Mutating a minibinder against a MobB domain protein

The starting design is a helical minibinder of 73 residues, and the modeling cannot place it on its target with any confidence. That target is a bacterial protein containing a molybdopterin-guanine dinucleotide biosynthesis protein B (MobB) domain. All structures and binding effects here are computed, not measured.

The target sequence is: MTVKAVSFVAKSGTGKTTLLEKVIVHLKARGYKVGVIKHDAHRFDIDHPGKDSHRLTAAGADTMLISSPEKLAIVKKHTQSPPIEELIETYFSDMDIVVTEGFKKSGMPKIEVNRQERSTTLLCRGEAYDPTLIAVASDADLDLDVPVLDLNDPAAVADFIEETFLQ

The starting binder sequence is: NKEEEKADKELLKILKENPKAKKIFKKASEKQKEKLFKILRNFYRFPLLNKEYREAYDSELNYQFKKVEKELQ

Co-folded model of the target and the binder:
């Protein structure tokens, strides 16, 4: 199974999610199947109180799946989060690429998103060296040992991903 | 199919209305032409599209025309 994966990492408030949304659309326009994994260190709730699906989960169902002709959603309870590799293999085997939001401590290739207004130091090069960093998307022209991509040119970021993982 | 024909017709209309794009397209390889057609075909493949997504597909189309132009030099 050769599903490729890349992680977007950033300090909070840099516009990582906004860039990732645009990059996904560009990759989709090019014909790729794109999966997304978001790491949330806190509790989250994607389902709404009062819905039948929410009530069944609240009653104690360990896994709830809702299916329609257009989409499927699953809420699966864990006591321990699976490794990211297992999540990719289990849920994303039919994708060309998986993009993760977060997972800085994983061994996956990383693109760091940087905005100078937010910080002049990088997560992956400033205080600690992360050898899995493969590029930085920034609003500034940085002197780094990896490619620096234009934060405001999502098509070029998609181009980098395509050249690195999909060619 | 109908969506692909609509997408292809739309690209051909863009070429008719934009001489620079038409010139680039005529010089493009068959592989490059296929990529250009694919962008709008992918747009019409996803029926829950809205204006925001269309603008991103147009941006990708423009980006790819510029890339083809650069490769021809």
């Amino acid at each position: 199974m050769t599903v490729k994966a890349v992680s977007f990492v950033a300090k909070s408030g840099t516009g990582k999610t906004t860039l990732l949304e645009k990059v996904i659309v560009h990759l989709k326009a090019r014909g790729y199947k794109v999966g997304v994994i978001k790491h949330d260190a806190h509790r989250f709730d994607i389902d709404h109180p009062g819905k039948d699906s929410h009530r069944l989960t609240a009653a104690g169902a360990d896994t709830m799946l809702i299916s329609s002709p257009e989409k499927l959603a699953i809420v699966k309870k864990h006591t321990q989060s699976p490794p990211i590799e297992e999540l990719i293999e289990t849920y994303f085997s039919d994708m060309d690429i998986v993009v993760t939001e977060g997972f800085k401590k994983s061994g996956m290739p990383k693109i760091e998103v940087n905005r100078q207004e937010r910080s002049t130091t990088l997560l992956c090069r400033g205080e600690a060296y992360d050898p899995t960093l493969i590029a930085v998307a920034s609003d500034a022209d940085l002197d780094l040992d990896v490619p620096v991509l234009d934060l405001n040119d999502p098509a070029a970021v998609a181009d980098f991903i395509e050249e690195t993982f999909l060619q | 199919n109908k969506e692909e024909e609509k997408a292809d017709k739309e690209l051909l209309k863009i070429l008719k209305e934009n001489p620079k794009a038409k010139k680039i397209f005529k010089k493009a390889s068959e592989k490059q032409k296929e990529k250009l057609f694919k962008i709008l075909r992918n747009f019409y493949r996803f029926p829950l599209l809205n204006k925001e997504y269309r603008e991103a597909y147009d941006s990708e189309l423009n980006y790819q025309f510029k890339k083809v132009e650069k490769e021809l030099q």

Each trial mutates the incumbent, meaning the best design so far, and is judged against it. Mutations are always in the binder, and target residues are identified as such.

Trial 1 tests Y63Q, in the binder's fourth helix. The variant is predicted to lose affinity for the target. Glutamine can form hydrogen bonds, as tyrosine can, but has no aromatic ring to lay against a surface. Since neither design has a reliable placement, the loss cannot be traced to any contact. The starting design remains the incumbent.

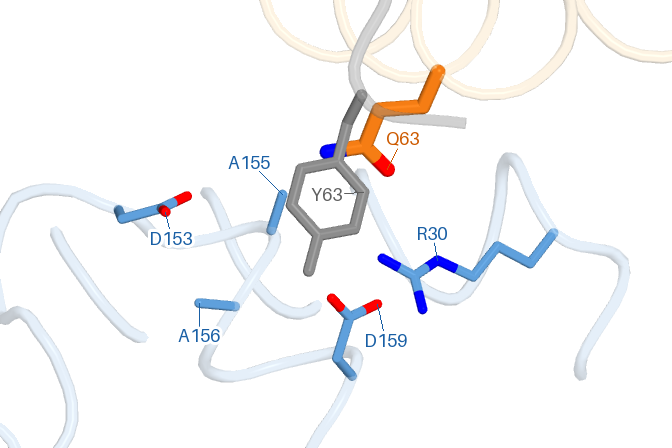
The Y63Q site, with the old side chain in gray, the new one in orange, and target residues Arg30, Asp153, Ala155, Ala156 and Asp159 in blue. The close-ups each come from a single predicted structure, whose polar contacts are dashed; the description keeps to bonds found in a majority of the models.

Trial 2 makes A56V, also in helix 4. Its predicted effect is to strengthen binding. With Ala56 the binder had no clear position, whereas Val56 rests against Lys22, Val25 and His26 on a target helix. Valine's two extra methyl groups plausibly suit a patch made of a lysine's hydrocarbon stem, another valine and a histidine ring. A56V is carried forward.

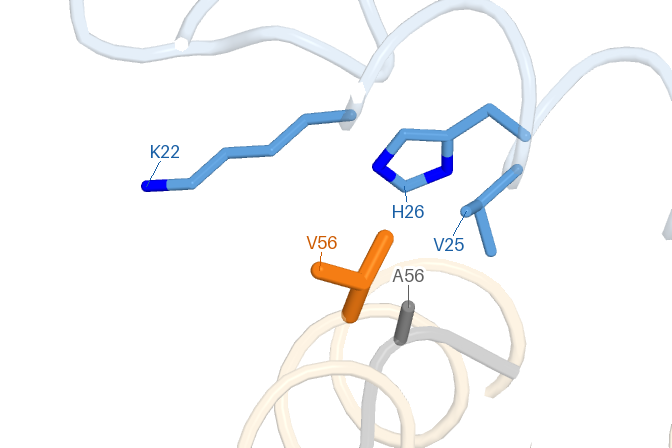
A56V beside target residues Lys22, Val25 and His26.

Trial 3 combines I39Y in helix 3 with L48Y in helix 4. Carrying both, the binder forms a modeled interaction far weaker than the incumbent's. Before the change, Ile39 only grazes the target's Ala29 and Leu48 has no lasting contact; afterward the binder cannot be placed reliably. Either bulky ring might disturb the fit or the fold, and the two effects cannot be separated. Both are dropped.

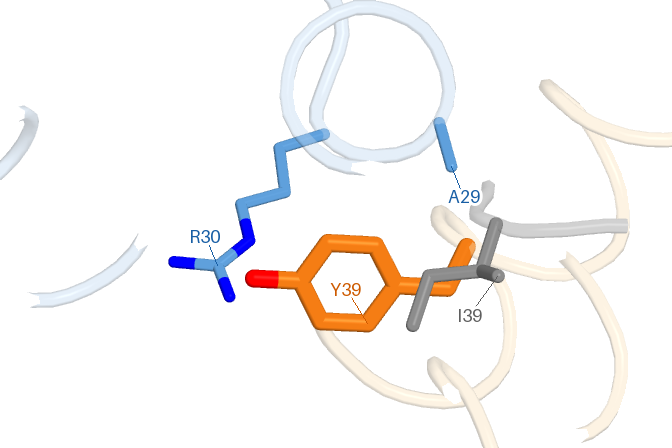
I39Y with the target's Ala29 and Arg30.

Trial 4 evaluates F46M, in the loop between helices 3 and 4, and the mutation is predicted to hurt binding. Phe46 has no consistent target partner at this stage, yet with methionine the binder's position becomes uncertain. A rigid ring may support the loop better than a flexible chain does, although the contacts do not show this. Phe46 stays.

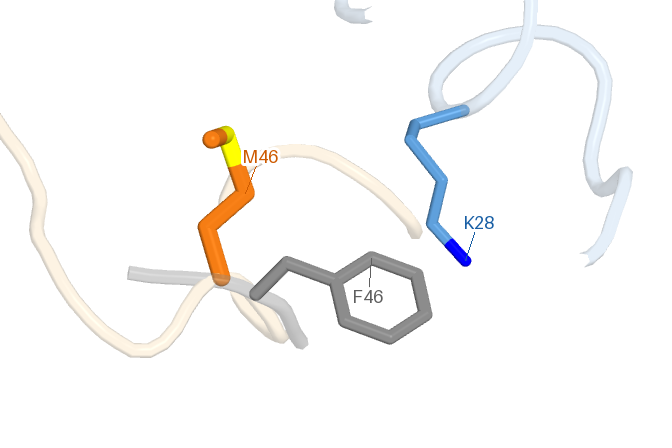
F46M near Lys28 of the target.

Trial 5 models L48D with V56K, both in helix 4, and the pair appears to impair binding severely. Leu48 makes no regular target contact, but Val56 lies on the target's Lys22, Val25 and His26, and the variant has no dependable placement. A long, positive side chain seems ill suited to a partly nonpolar patch that already holds a lysine, though Asp48 may share the blame. Neither is kept.

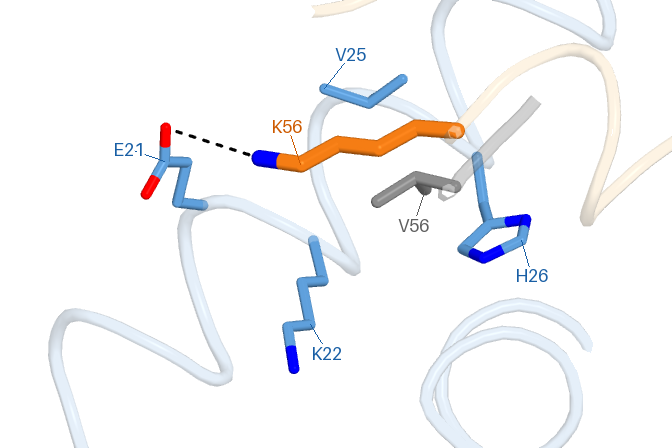
V56K with target residues Glu21, Lys22, Val25 and His26.

Trial 6 introduces K35R in helix 3. This variant is expected to gain affinity. Neither the lysine nor the arginine holds a contact with the target, but a turn along the helix, the binder's Ile39 now settles against the target's Ala29. Arginine keeps the positive charge and spreads it over a broader group, so it may act indirectly by adjusting how the helix sits. K35R joins A56V in the incumbent.

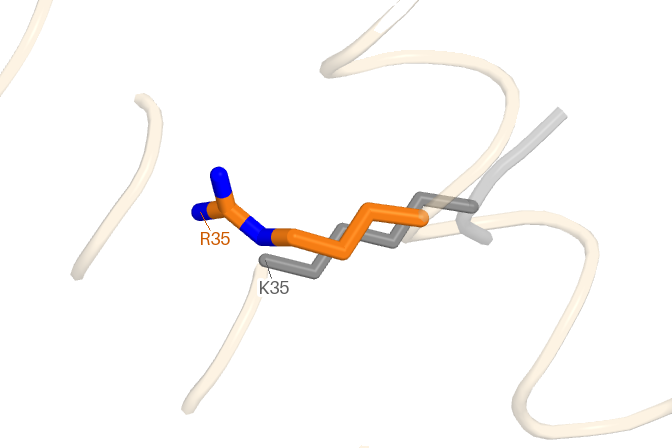
The K35R site, with no target residue near enough to draw.

Trial 7 makes Y63F in helix 4. What this does to predicted binding is strengthen it. Tyr63 lies across the target's Ala155, Ala156 and Asp159 and hydrogen bonds to that aspartate. Phe63 gives up the bond but keeps all three packing partners. Meanwhile the binder's Lys67 gains a salt bridge to the target's Glu163, while also nearing the like charge of the target's Arg30.

A hydrogen bond is not automatically a net gain, because both partners must shed water to form it. A plain ring may simply suit this alanine-rich surface better. Y63F is retained.

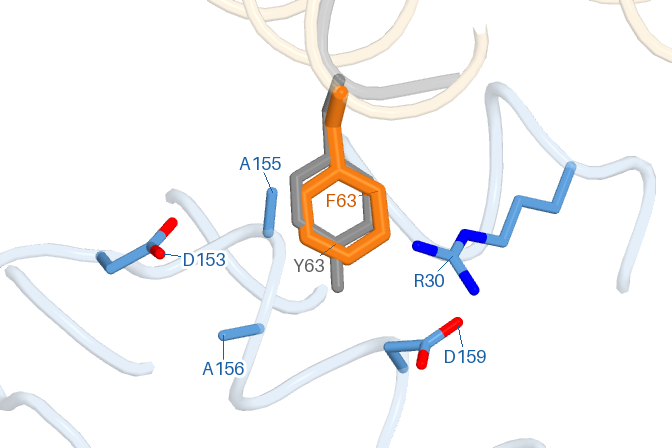
Y63F among target residues Arg30, Asp153, Ala155, Ala156 and Asp159.

Trial 8 puts F46I in the loop. With it, the binder's computed interaction is weaker than the incumbent's. Phe46 by now leans on the target's Lys28, and Ile46 does the same. The variant even adds packing, from Val56 to the target's Lys22 and from Glu60 to the target's His26, so lost contacts do not explain the result. A flat ring may cover a lysine's stem better than a branched chain can. The incumbent stands.

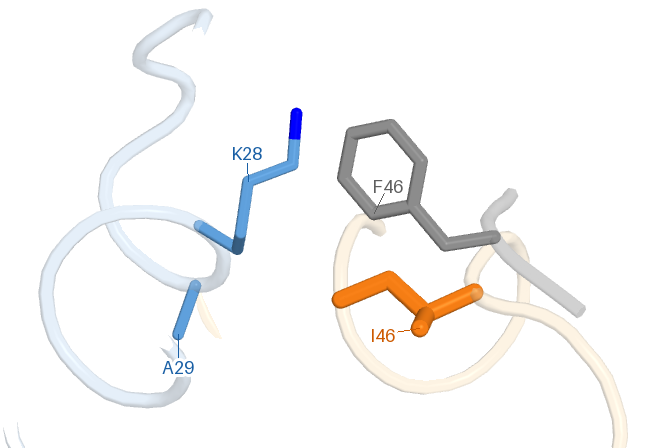
F46I next to the target's Lys28 and Ala29.

Trial 9 evaluates K38E in helix 3, which hurts predicted binding badly. Lys38 lies along the target's Arg30, whereas Glu38 only brushes the target's Ala29, and Ile39 loses its packing on that alanine. Gains by Val56 on the target's Lys22 and Glu60 on its His26 do not compensate. An acid near an arginine looks attractive on paper, but the lysine's long stem appears to matter more here. Lys38 is kept.

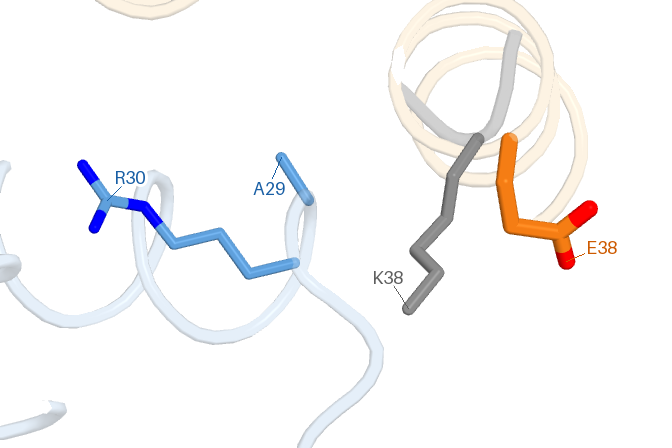
K38E with target residues Ala29 and Arg30.

Trial 10 models F63V in helix 4, and it appears to impair binding greatly. Where the phenylalanine spans the target's Ala155, Ala156 and Asp159, valine scarcely reaches Ala155. The salt bridge from Lys67 to the target's Glu163 also disappears. Being hydrophobic is evidently not enough at this position, which seems to need the reach and area of a ring. Phe63 remains.

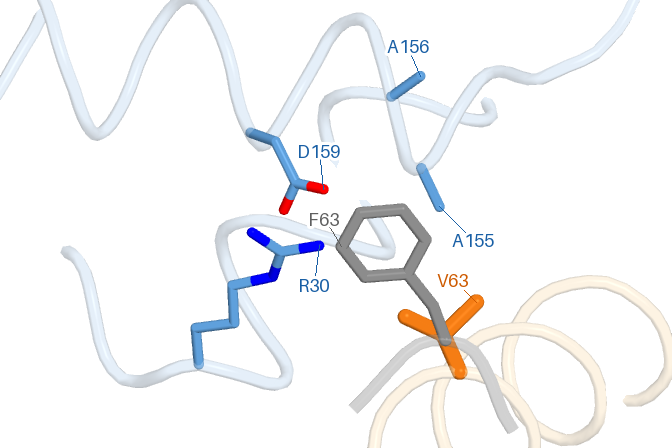
F63V facing the target's Arg30, Ala155, Ala156 and Asp159.

Trial 11 pairs I39V in helix 3 with F46Y in the loop. The variant is predicted to gain affinity. Valine, one carbon smaller than isoleucine, reduces the packing on the target's Ala29 to a light touch, while Tyr46 keeps a ring against the target's Lys28. These contacts offer no obvious reason for the gain, and this trial alone cannot assign the credit. Both mutations enter the incumbent.

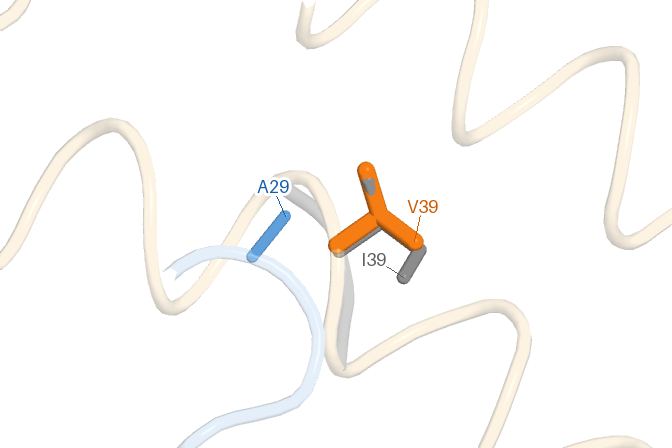
I39V beside Ala29 of the target.

Trial 12 makes L40N in helix 3. Its computed effect is to weaken binding sharply. Neither side chain engages the target, yet Lys38 loses its packing on the target's Arg30, and Glu60 its packing on the target's Ala29. Leucine favors helices and packs well between them, while asparagine is polar and a poor helix former. The likely damage is to the fold that presents the interface. The mutation is discarded.

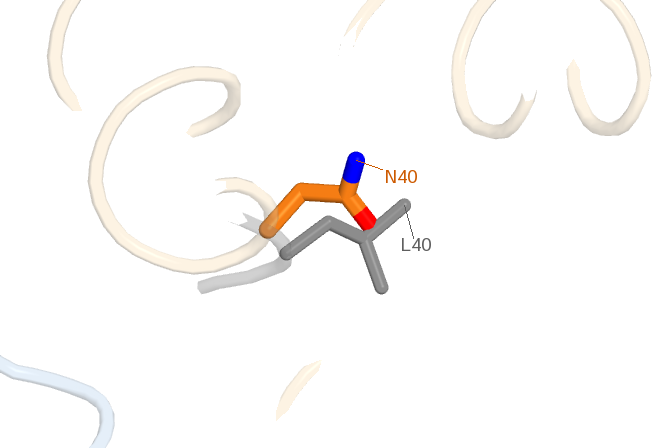
The L40N site, where no target residue is close enough to show.

Trial 13 tests Y46I in the loop. Carrying it, the binder is predicted to hold the target far more weakly than the incumbent does. Isoleucine still meets the target's Lys28, as tyrosine did, but Lys38 no longer rests on the target's Arg30. Methionine and isoleucine have now both fared worse than a ring at position 46, which suggests that an aromatic residue helps set the loop and the neighboring helix. Tyr46 stays.

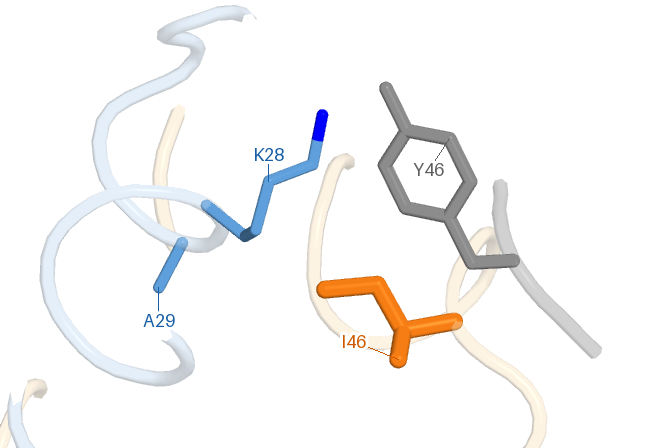
Y46I with target residues Lys28 and Ala29.

Trial 14 evaluates V39I in helix 3 with S59D in helix 4, and together they hurt modeled binding. Ile39 presses on the target's Ala29 and Arg30, where valine only skimmed the alanine. Asp59, like the serine, hardly meets the target's His26. Lys38 trades its packing on the target's Arg30 for a hydrogen bond to that residue's backbone, and Glu60 shifts its packing from the target's Ala29 to His26. Either mutation could be responsible, and neither is adopted.

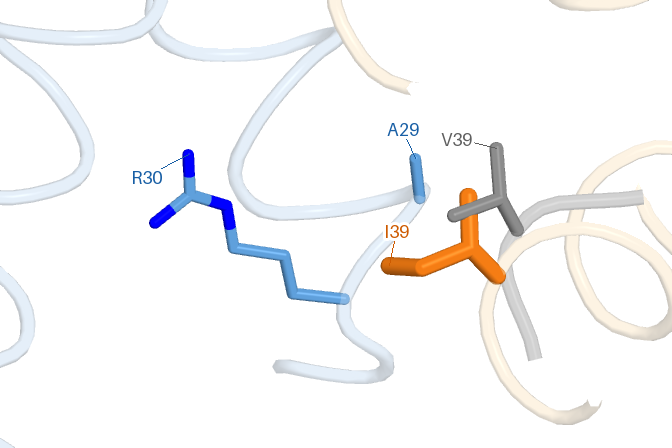
V39I in the double mutant, with the target's Ala29 and Arg30.

Trial 15 models V39I alone, and it appears to impair binding. Ile39 again contacts the target's Ala29 and Arg30, Lys38 again swaps packing for the backbone hydrogen bond, and Glu60 again leaves the target's Ala29. This isolates position 39: in this background valine is preferred, although it touches the target less. The larger residue probably makes its own contacts at its neighbors' expense. Val39 is retained.

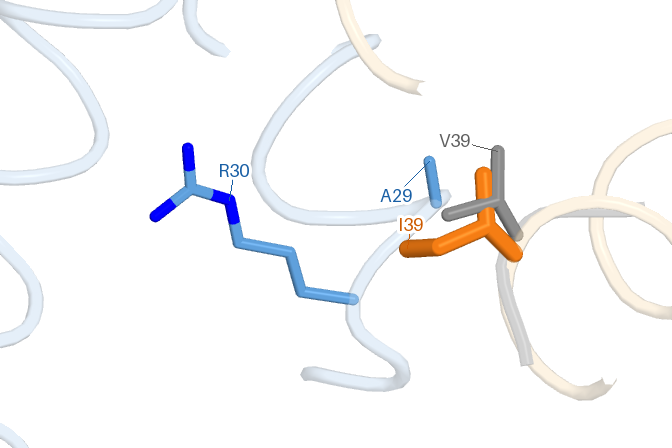
V39I as a single mutation, with the target's Ala29 and Arg30.

Trial 16 introduces L12K in helix 1. The variant is expected to lose affinity. Position 12 has no persistent target contact in either form, but packing is lost between Lys38 and the target's Arg30, Tyr57 and the target's Val25, and Glu60 and the target's Ala29. Replacing a leucine with a charged residue may unsettle the helical bundle behind the binding face. The incumbent is unchanged.

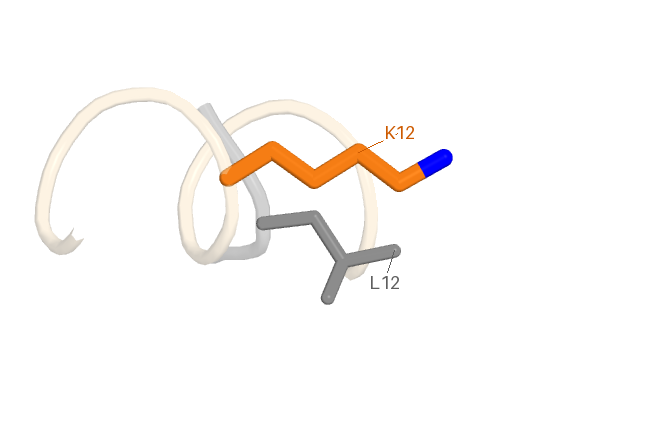
The L12K site, with no target residue within drawing range.

Trial 17 makes R45K at the end of helix 3. What it does to binding, by prediction, is strengthen it. The charge is conserved, and neither residue keeps up a contact with the target, so the contacts leave this gain unexplained. R45K is carried forward.

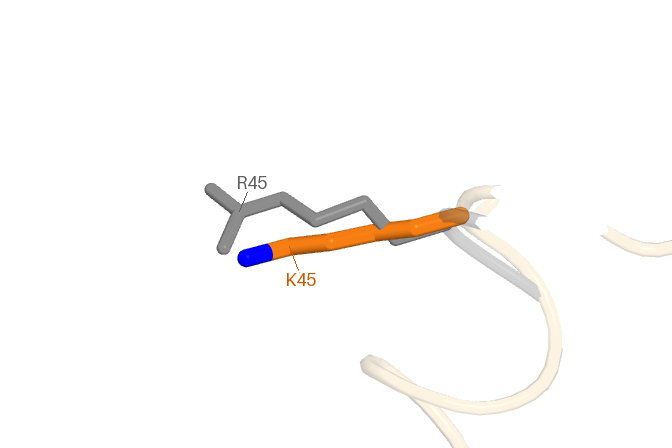
The R45K site, too far from any target residue for one to be drawn.

Trial 18 combines K51P and E69A, toward opposite ends of helix 4. With these, the binder forms a weaker predicted interaction than the incumbent. Neither position engages the target before or after. Tyr46, whose contact with the target's Lys28 is no longer steady in the incumbent, regains it, which does not account for a loss. Proline restricts the backbone and alanine removes a charge, so either might act through the binder's own structure. Both are set aside.

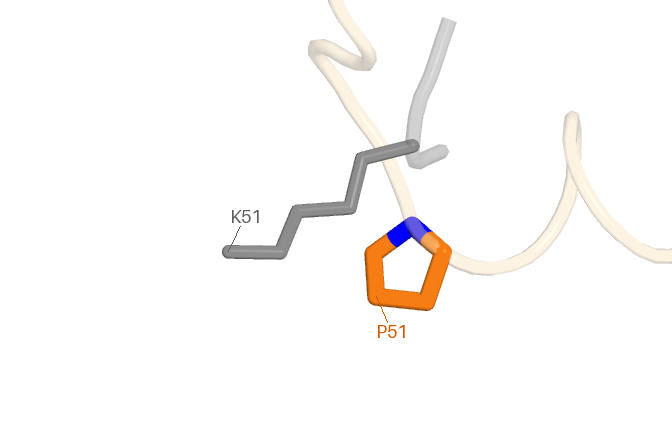
The K51P site, with the old binder laid onto the new pose and no target residue near enough to draw.

Trial 19 evaluates V39I in helix 3 with F65I in helix 4, a pair that greatly hurts computed binding. Here Ile39, like valine, only grazes the target's Ala29, and position 65 has no stable target contact with either residue. Tyr46 regains the target's Lys28, but Lys38 comes off the target's Arg30 and Ser59 loses a hydrogen bond to the target's His26. V39I was already unfavorable alone, and removing the Phe65 ring may add a defect in internal packing, though F65I is not tested separately. Neither is kept.

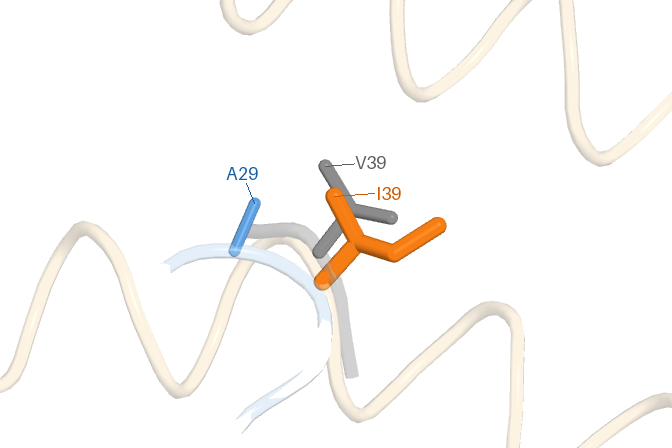
V39I in the variant that also carries F65I, beside the target's Ala29.

The best design overall is the incumbent from trial 17, which carries K35R, I39V, R45K, F46Y, A56V and Y63F. It is predicted to bind far better than the starting design, and its interface is modeled with confidence.

Its sequence is: NKEEEKADKELLKILKENPKAKKIFKKASEKQKERLFKVLRNFYKYPLLNKEYREVYDSELNFQFKKVEKELQ

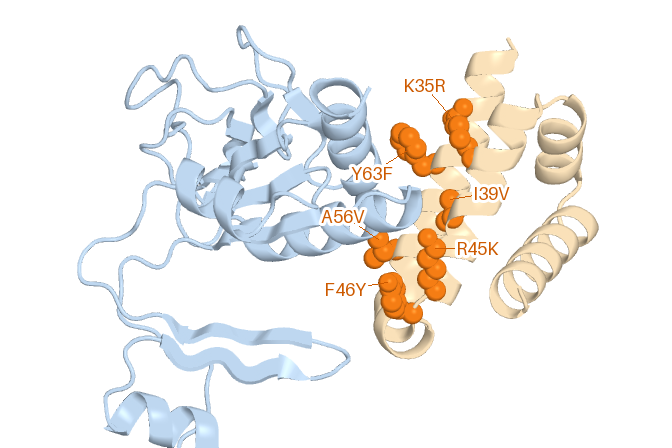
The whole final complex, with the target in pale blue, the binder in pale orange and the side chains that differ from the start as orange spheres.

The predictions favor a binder that covers two helical stretches of this target, one from Lys22 to Arg30 and the other from Ala155 to Glu163. On the first, they favor a compact hydrophobic residue, valine, at binder position 56, against the target's Lys22, Val25 and His26. Beside it, the rings of Tyr53 and Tyr57 cover the target's Val25, with Tyr57 also reaching its Ala29. Ser59 and Glu60 hydrogen bond to the target's His26, Glu60 forms a salt bridge with its Arg30, and Asn42 bonds to the backbone of its Ala29, although none of these supporting residues is mutated on its own. On the second stretch, the preference is for phenylalanine at position 63, lying over the target's Ala155, Ala156 and Asp159, with Lys67 pairing with the target's Asp159 and Glu163.

Along helix 3 and the loop, the predictions favor the long side chain of Lys38 against the target's Arg30, valine over isoleucine at 39, and an aromatic residue at 46, even though its contact with the target's Lys28 comes and goes. Arg35 and Lys45 help without steady contacts of their own. The predictions disfavor glutamate at 38, removing the ring at 46 or 63, and polar or charged replacements for Leu12 and Leu40, which probably support the interface from within the fold. On the weaker evidence of paired mutations, a charge at 56, a bulky ring at 39 and the loss of Phe65 are also best avoided.